The target is the archaeal ribonuclease VapC9, and the binder is a 63-residue miniprotein.

Target sequence: MKVLLDTNILMAPEQLGLDVFSELERLGYLEWLVPQPVIEELSWLSEHSKKGRDRRAARVGLGLAARCARIPGYGEADDILETLAVDLGAAVLTSDRELKKRLSRRGITVIYPRQSRYLEIAMQKEY

Starting design: QKLILKRVIIIVKTKDGETEIFAGAAKAKEDDDKPIEEIAEKLLKMAKEVGGDDAEYKIIRRN

Folding the sequences together gives this model.
């Protein structure tokens, strides 16, 4: 199964100690995809974030992104994540509550961190 | 006037059988295709650097 990763999730292993890839494997997601706008956001954060911890987490995130398949693209990260999830039939791994709501309305499978310890697939039916 | 999300996907099937995907998105007025067309031109240029003359190209435009 395919999953797209957002910026904050790639920083989470350093910031929270979450083993994102082991959890994705546990859930059956073995094809890890990262859009280029997410990589660009990580690059910017690694150089310009005000907190040294966040710069380091972004640098670690770039290293983790290198273990993923990169998808070239232009546009806002959230727009590209939505576009790719629809056209590839991919899930999206995000901790952003507003992005989760936006994607769920489109019928996109969302994976999110719970209690900074593990990943959970969001319920796909809301009426 | 409200902005809408315009999207493009370029799919490249290389001579070796590899598939490469390029994605673009821009918000613009419904009748303004310039932003997404500029993105599509950039993506197609990148795609041709990967695929070359012998690759198969598919371009999907969505609003």
């Amino acid at each position: 199964m395919k999953v797209l990763l957002d910026t904050n999730i790639l920083m989470a292993p350093e910031q929270l100690g979450l083993d994102v890839f082991s959890e994705l494997e546990r859930l059956g997601y073995l094809e890890w995809l990262v859009p280029q706008p997410v990589i660009e956001e990580l690059s910017w954060l690694s150089e310009h974030s005000k907190k040294g911890r966040d710069r380091r987490a972004a640098r670690v995130g770039l290293g983790l992104a290198a273990r993923c398949a990169r998808i070239p693209g232009y546009g806002e990260a959230d727009d590209i994540l939505e576009t790719l999830a629809v056209d590839l039939g991919a899930a999206v791994l995000t901790s952003d509550r507003e992005l989760k709501k936006r994607l769920s309305r489109r019928g996109i499978t969302v994976i999110y961190p719970r209690q900074s310890r593990y990943l959970e697939i969001a319920m796909q039916k809301e009426y | 006037q409200k902005l809408i999300l315009k999207r493009v996907i370029i799919i490249v099937k290389t001579k070796d059988g590899e598939t490469e995907i390029f994605a673009g998105a821009a918000k613009a007025k419904e009748d303004d295709d310039k932003p997404i067309e500029e993105i599509a031109e950039k993506l197609l240029k990148m795609a041709k650097e990967v695929g070359g003359d012998d690759a198969e190209y598919k371009i999907i435009r969505r609003n």

Nothing here is measured in a lab: the structures are predicted, and each effect is called from a model's assessment of the interface.

The starting design lays its second strand along a target loop. Binder A23 makes backbone hydrogen bonds with target P72 and Y74, and binder A25 does so with Y74. The binder's helix gathers around the same tyrosine through I39, K42, L43 and M46. Its sheet covers a neighboring target helix, where binder K27 forms a salt bridge with target D79 and binder R62 forms one with target D87.

Each step mutates the incumbent, the best design so far, and is compared with it. Mutations always refer to the binder.

## Step 1: F22I and A23V

This pair in the second strand is computed to be unfavorable. Binder I22 still touches target P72. V23 keeps the backbone hydrogen bonds and the contacts with target I80 and L84, and adds T83, while binder K42 loses target Y74. A branched side chain may crowd the space between strand and target helix, but either mutation could be responsible.

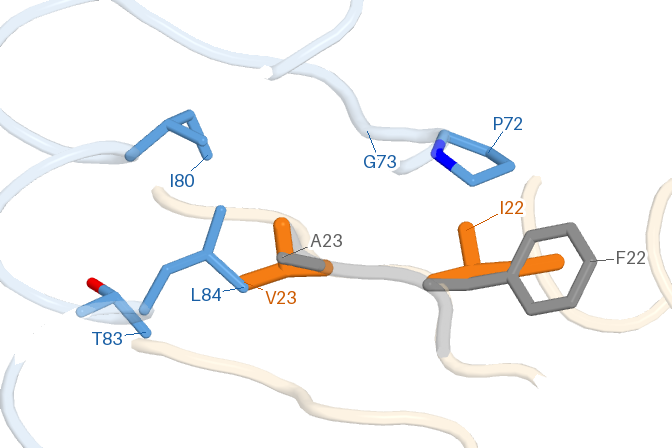
A23V and F22I near target P72, I80, T83 and L84, with old side chains in gray, new ones in orange and target residues in blue. Only one of the repeated predictions is pictured each time, with dashes for its possible hydrogen bonds; a bond that most other predictions lack is treated as absent in the text.

## Step 2: A23S

With A23S alone, computed binding goes down. The serine preserves the backbone pairing and still meets target L84, but no longer I80. A hydroxyl probably suits this nonpolar spot less well than alanine's methyl group.

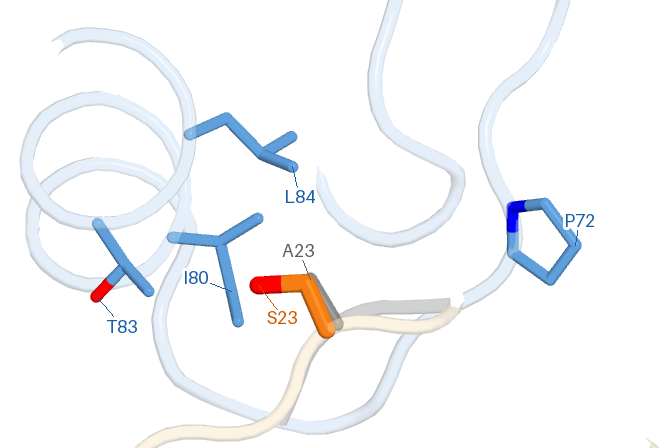
A23S beside target P72, I80, T83 and L84.

## Step 3: Q1N and K27R

Computed binding goes up with Q1N and K27R, and this design becomes the incumbent. Binder position 1 has no steady target contact before or after. R27, in the second strand, keeps lysine's salt bridge to target D79 and still lies near the like charge of target R102. Arginine's broad guanidinium group may engage the carboxylate better, though the contacts are unchanged and the two mutations are not separated.

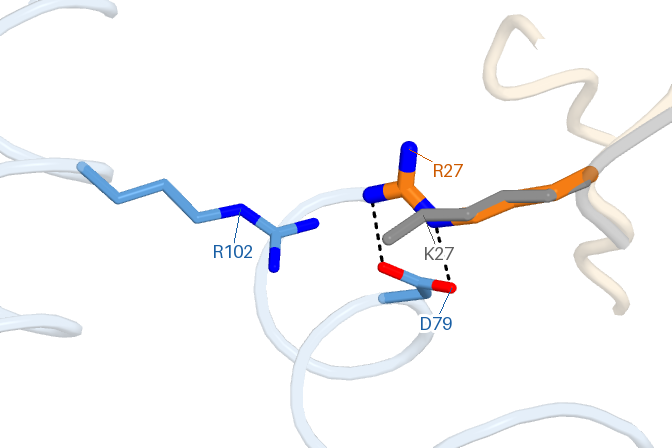
K27R with target D79 and R102.

## Step 4: E20H and K48R

E20H in the second strand and K48R in the helix are together computed to be favorable, and both carry forward. Neither position touches the target steadily, with old or new side chain. Elsewhere, binder M46 gains a contact with target P72. The effect may be indirect, and the contacts do not say which mutation matters.

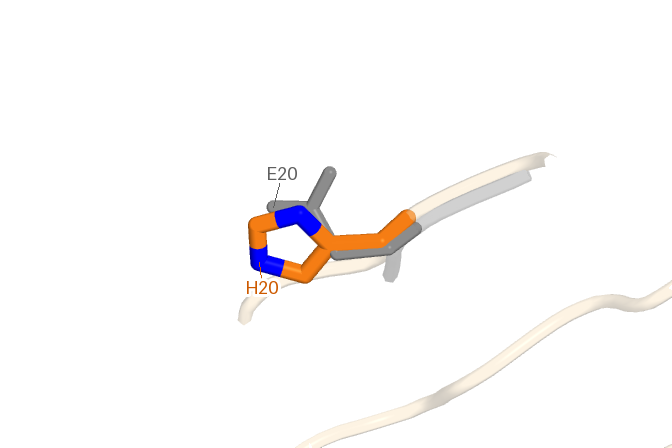
E20H, with no target residue close enough to draw.

## Step 5: I21G and F22L

For I21G with F22L, computed binding goes down sharply. In the incumbent, binder I21 rests against target I71 and L88; glycine only grazes them. L22 retains target P72. Binder I9 trades target T83 and L84 for L88, and binder A25 loses target I80. Removing a hydrophobic side chain and loosening the strand with glycine is a plausible cause, though F22L may contribute.

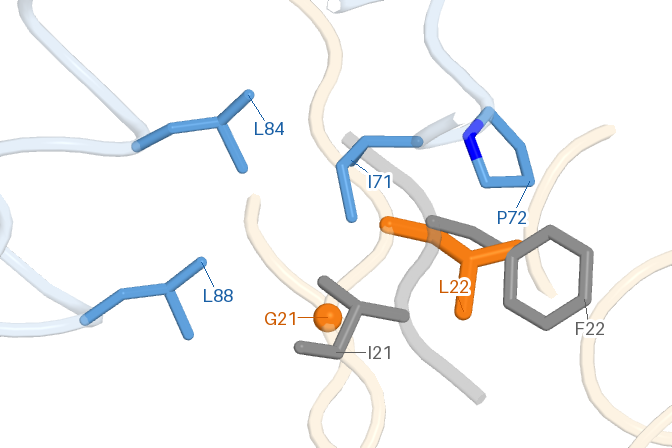
I21G and F22L near target I71, P72, L84 and L88.

## Step 6: A23G and G24S

These neighboring mutations are computed to be strongly unfavorable. The model cannot place the variant reliably, so there are no new contacts to read. Previously binder A23 anchored the strand, and G24 lay just within reach of target Y74, I80 and T83. The pair removes a methyl group at one position and adds a side chain at the next, and either could upset a close fit.

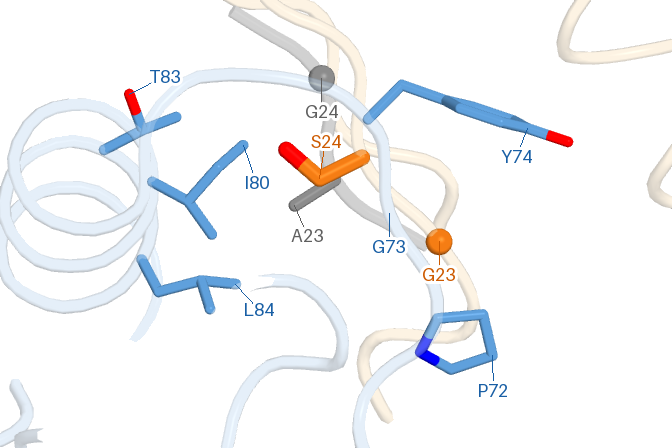
G24S and A23G laid onto the earlier pose, near target P72, Y74, I80, T83 and L84.

## Step 7: I9V and A23G

Combining I9V with A23G is computed to be unfavorable. In the first strand, V9 keeps target D87 but gives up T83 and L84. G23 holds its backbone hydrogen bonds while losing target I80 and L84, and binder A25 also loses I80. Packing against the target helix thins at both positions, so this step alone cannot assign the cost.

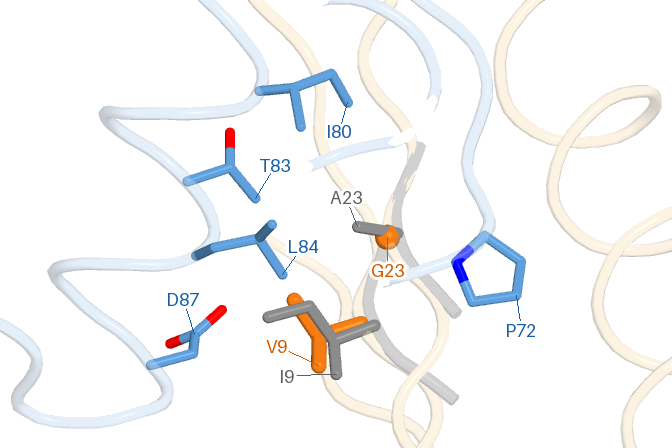
A23G and I9V with target I80, T83, L84 and D87.

## Step 8: R27E and I60M

Computed binding goes down steeply with R27E and I60M. The binder adopts a different pose, in which neither new residue has a steady target contact. The salt bridge to target D79 is gone, as is the faint touch of binder I60, in the third strand, on target D87. In the old pose glutamate would face an aspartate, making repulsion a likely contributor.

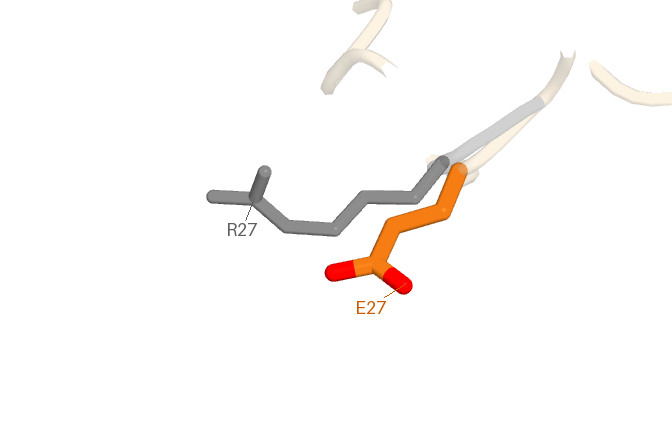
R27E with the old binder laid onto the new pose, where no target residue is close enough to draw.

## Step 9: R7L and R62Y

Replacing both arginines is computed to be very unfavorable, and no dependable pose emerges. Binder R7, in the first strand, had lain against target T83 near R106. Binder R62, in the third, had supplied the salt bridge to target D87. Tyrosine cannot replace that charge pairing, which may account for part of the loss.

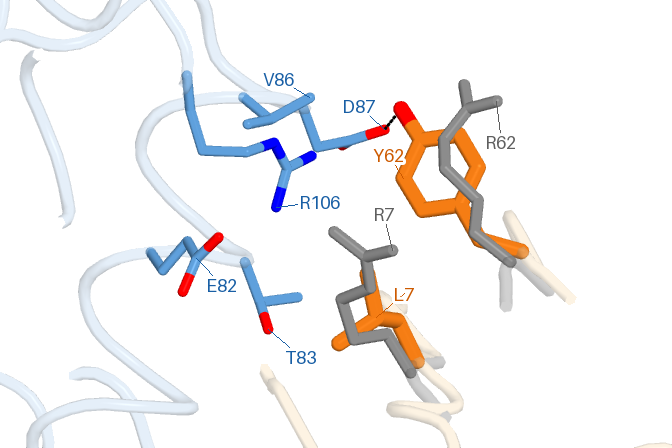
R7L and R62Y near target E82, T83, D87 and R106.

## Step 10: F22Y

F22Y leaves computed binding about the same, and the incumbent stays. Either aromatic ring sits against target P72, and the added hydroxyl finds no new target partner.

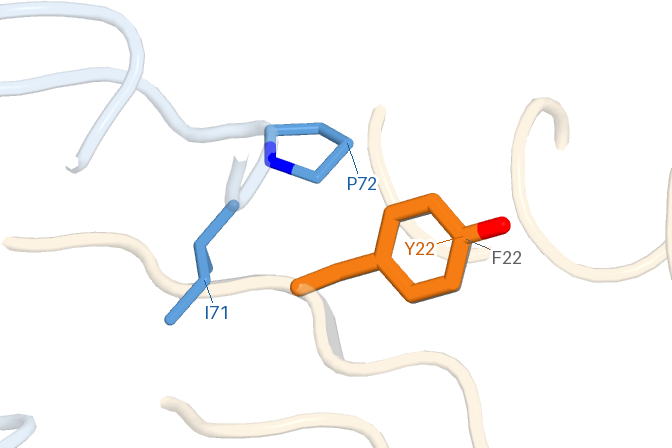
F22Y beside target I71 and P72.

## Step 11: R27M

On its own, R27M is computed to be unfavorable. Methionine is long but neutral, and only brushes target D79 where arginine formed a salt bridge. It also removes the like-charge pairing with target R102, yet the design still loses ground. The attraction to D79 appears to outweigh that repulsion.

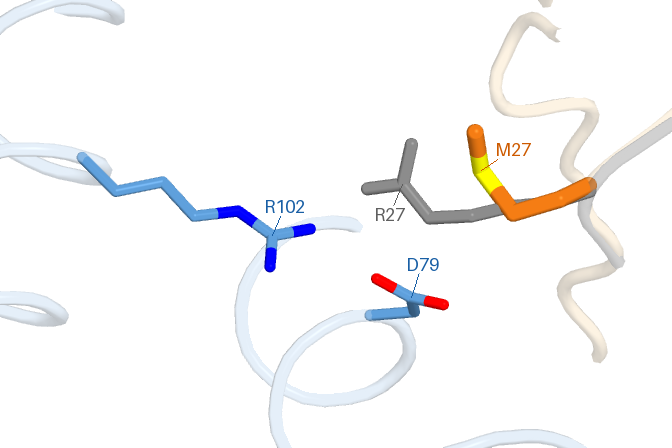
R27M with target D79 and R102.

## Step 12: A25W and R27E

Here computed binding goes down by a large margin, and the variant has no trustworthy placement. Binder A25 had been hydrogen bonded to target Y74 and tucked against D79 and I80, where tryptophan probably lacks room. The charge reversal at binder position 27 is an equally available explanation.

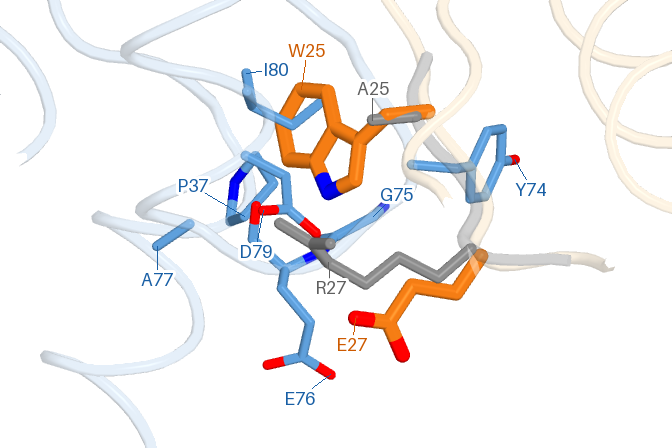
A25W and R27E laid onto the earlier pose, near target Y74, G75, D79 and I80.

## Step 13: R7L

With R7L by itself, computed binding goes down. Leucine keeps target T83 and removes the like charge near target R106, while binder A25 loses target D79. The contacts do not clearly explain the result; arginine may suit this generally acidic helix face. The drop is smaller than in step 9, suggesting that R62Y added its own cost there.

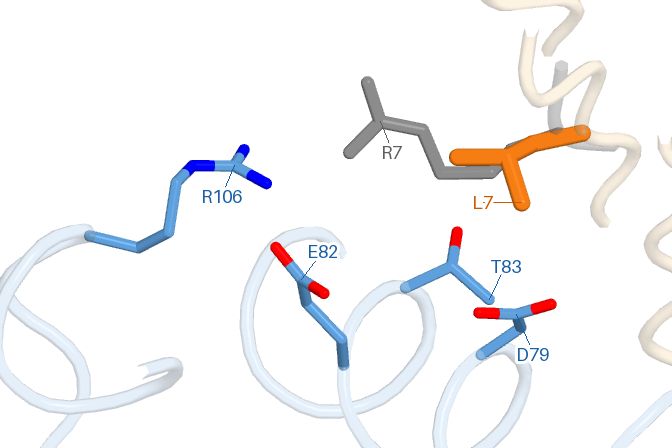
R7L among target D79, E82, T83 and R106.

## Step 14: L5M and A25F

The pairing of L5M and A25F is computed to be strongly unfavorable, and the model settles on no reliable complex. Binder L5, in the first strand, and A25 had both touched target D79. As in step 12, a large ring at position 25 accompanies loss of the pose. That suggests crowding, although neither ring is tested alone.

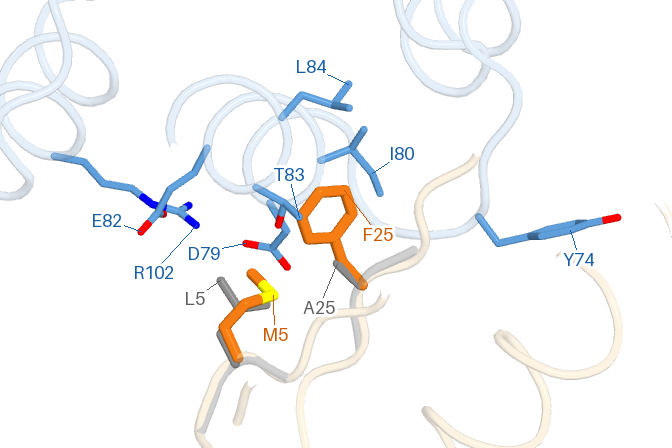
A25F and L5M laid onto the earlier pose, near target Y74, D79, I80 and T83.

## Step 15: I9V

I9V alone is computed to be favorable and joins the incumbent. Valine keeps target D87 and drops T83 and L84, so fewer contacts accompany a better prediction. Perhaps the shorter side chain lets the sheet settle more comfortably on the target helix. The result also points to A23G as the liability in step 7.

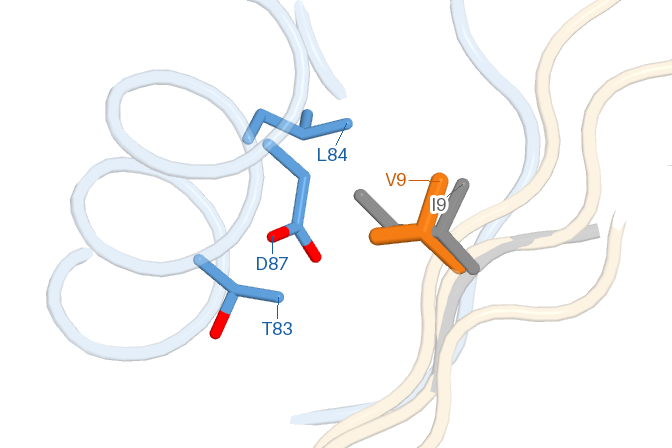
I9V with target T83, L84 and D87.

## Step 16: A23I

Computed binding goes down markedly with A23I. Like valine in step 1, isoleucine keeps the backbone hydrogen bonds, touches target I80 and L84, and adds T83. The contacts reveal no loss, so strain from excess bulk is an inference. It fits the series at binder position 23, where larger, smaller and more polar replacements all trail alanine.

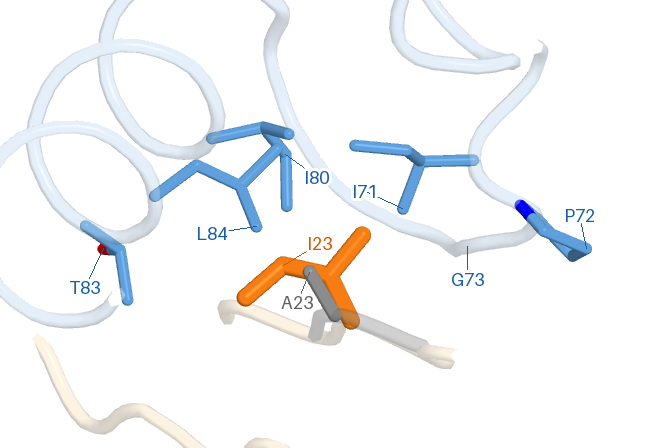
A23I near target P72, I80, T83 and L84.

## Step 17: V9I and R27K

Restoring these two starting residues is computed to be unfavorable. Binder I9 regains target T83 and L84. K27 remains near target R102 but this time makes no salt bridge to D79. The direction agrees with steps 3 and 15, though V9I alone could account for a decline.

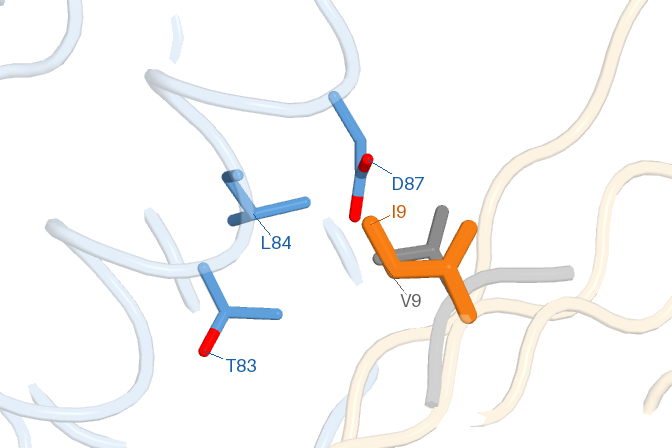
V9I with target T83, L84 and D87.

## Step 18: F22Y and A55G

F22Y with A55G is computed to be roughly neutral, and neither is kept. Binder Y22 meets target P72 as in step 10. Position 55 lies in a binder loop without steady target contact as either alanine or glycine.

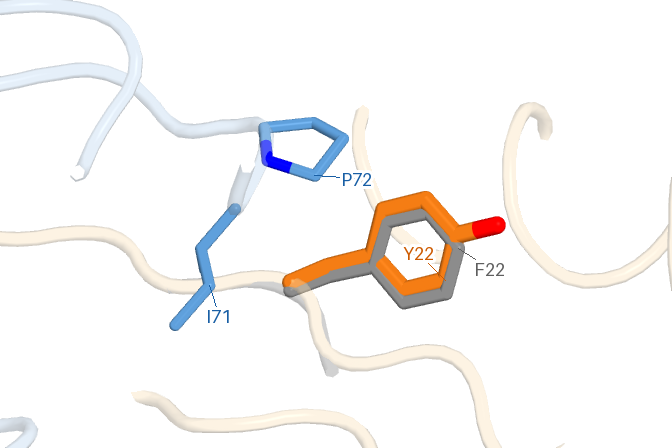
F22Y next to target I71 and P72.

## The final design

The best design is the one from step 15, carrying Q1N, I9V, E20H, K27R and K48R. Its computed binding is far better than the start's, and its interface is predicted with confidence.

Final sequence: NKLILKRVVIIVKTKDGETHIFAGAARAKEDDDKPIEEIAEKLLKMAREVGGDDAEYKIIRRN

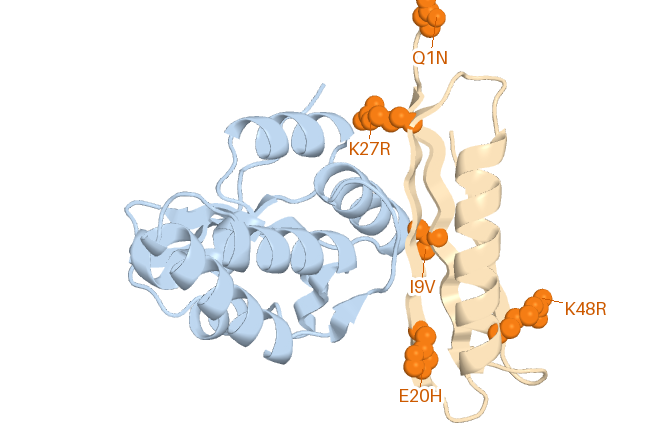
The final complex, with the target in pale blue, the binder in pale orange and side chains that differ from the start as orange spheres.

## What the predictions favor

The predictions favor a binder strand paired with the target's P72 to Y74 loop through the backbone of positions 23 and 25. Alanine is the preferred side chain at binder position 23, against target I80 and L84. Small residues also look safest at 24 and 25, though that evidence comes from paired mutations.

Around this strand, the best design keeps hydrophobic binder I21 against target I71 and L88, and an aromatic at 22, phenylalanine or tyrosine, against target P72. Binder I39, K42 and L43 cover target Y74, and M46 meets P72, although these helix positions are never varied. At binder position 9, valine is favored over isoleucine.

On the target's acidic helix, the predictions favor binder arginines at 27 for D79, at 7 beside T83 and, less directly tested, at 62 for D87. They argue against removing or reversing these charges, stripping the side chain from 21, or adding bulk at 23 and 25, even when a larger residue makes extra contacts.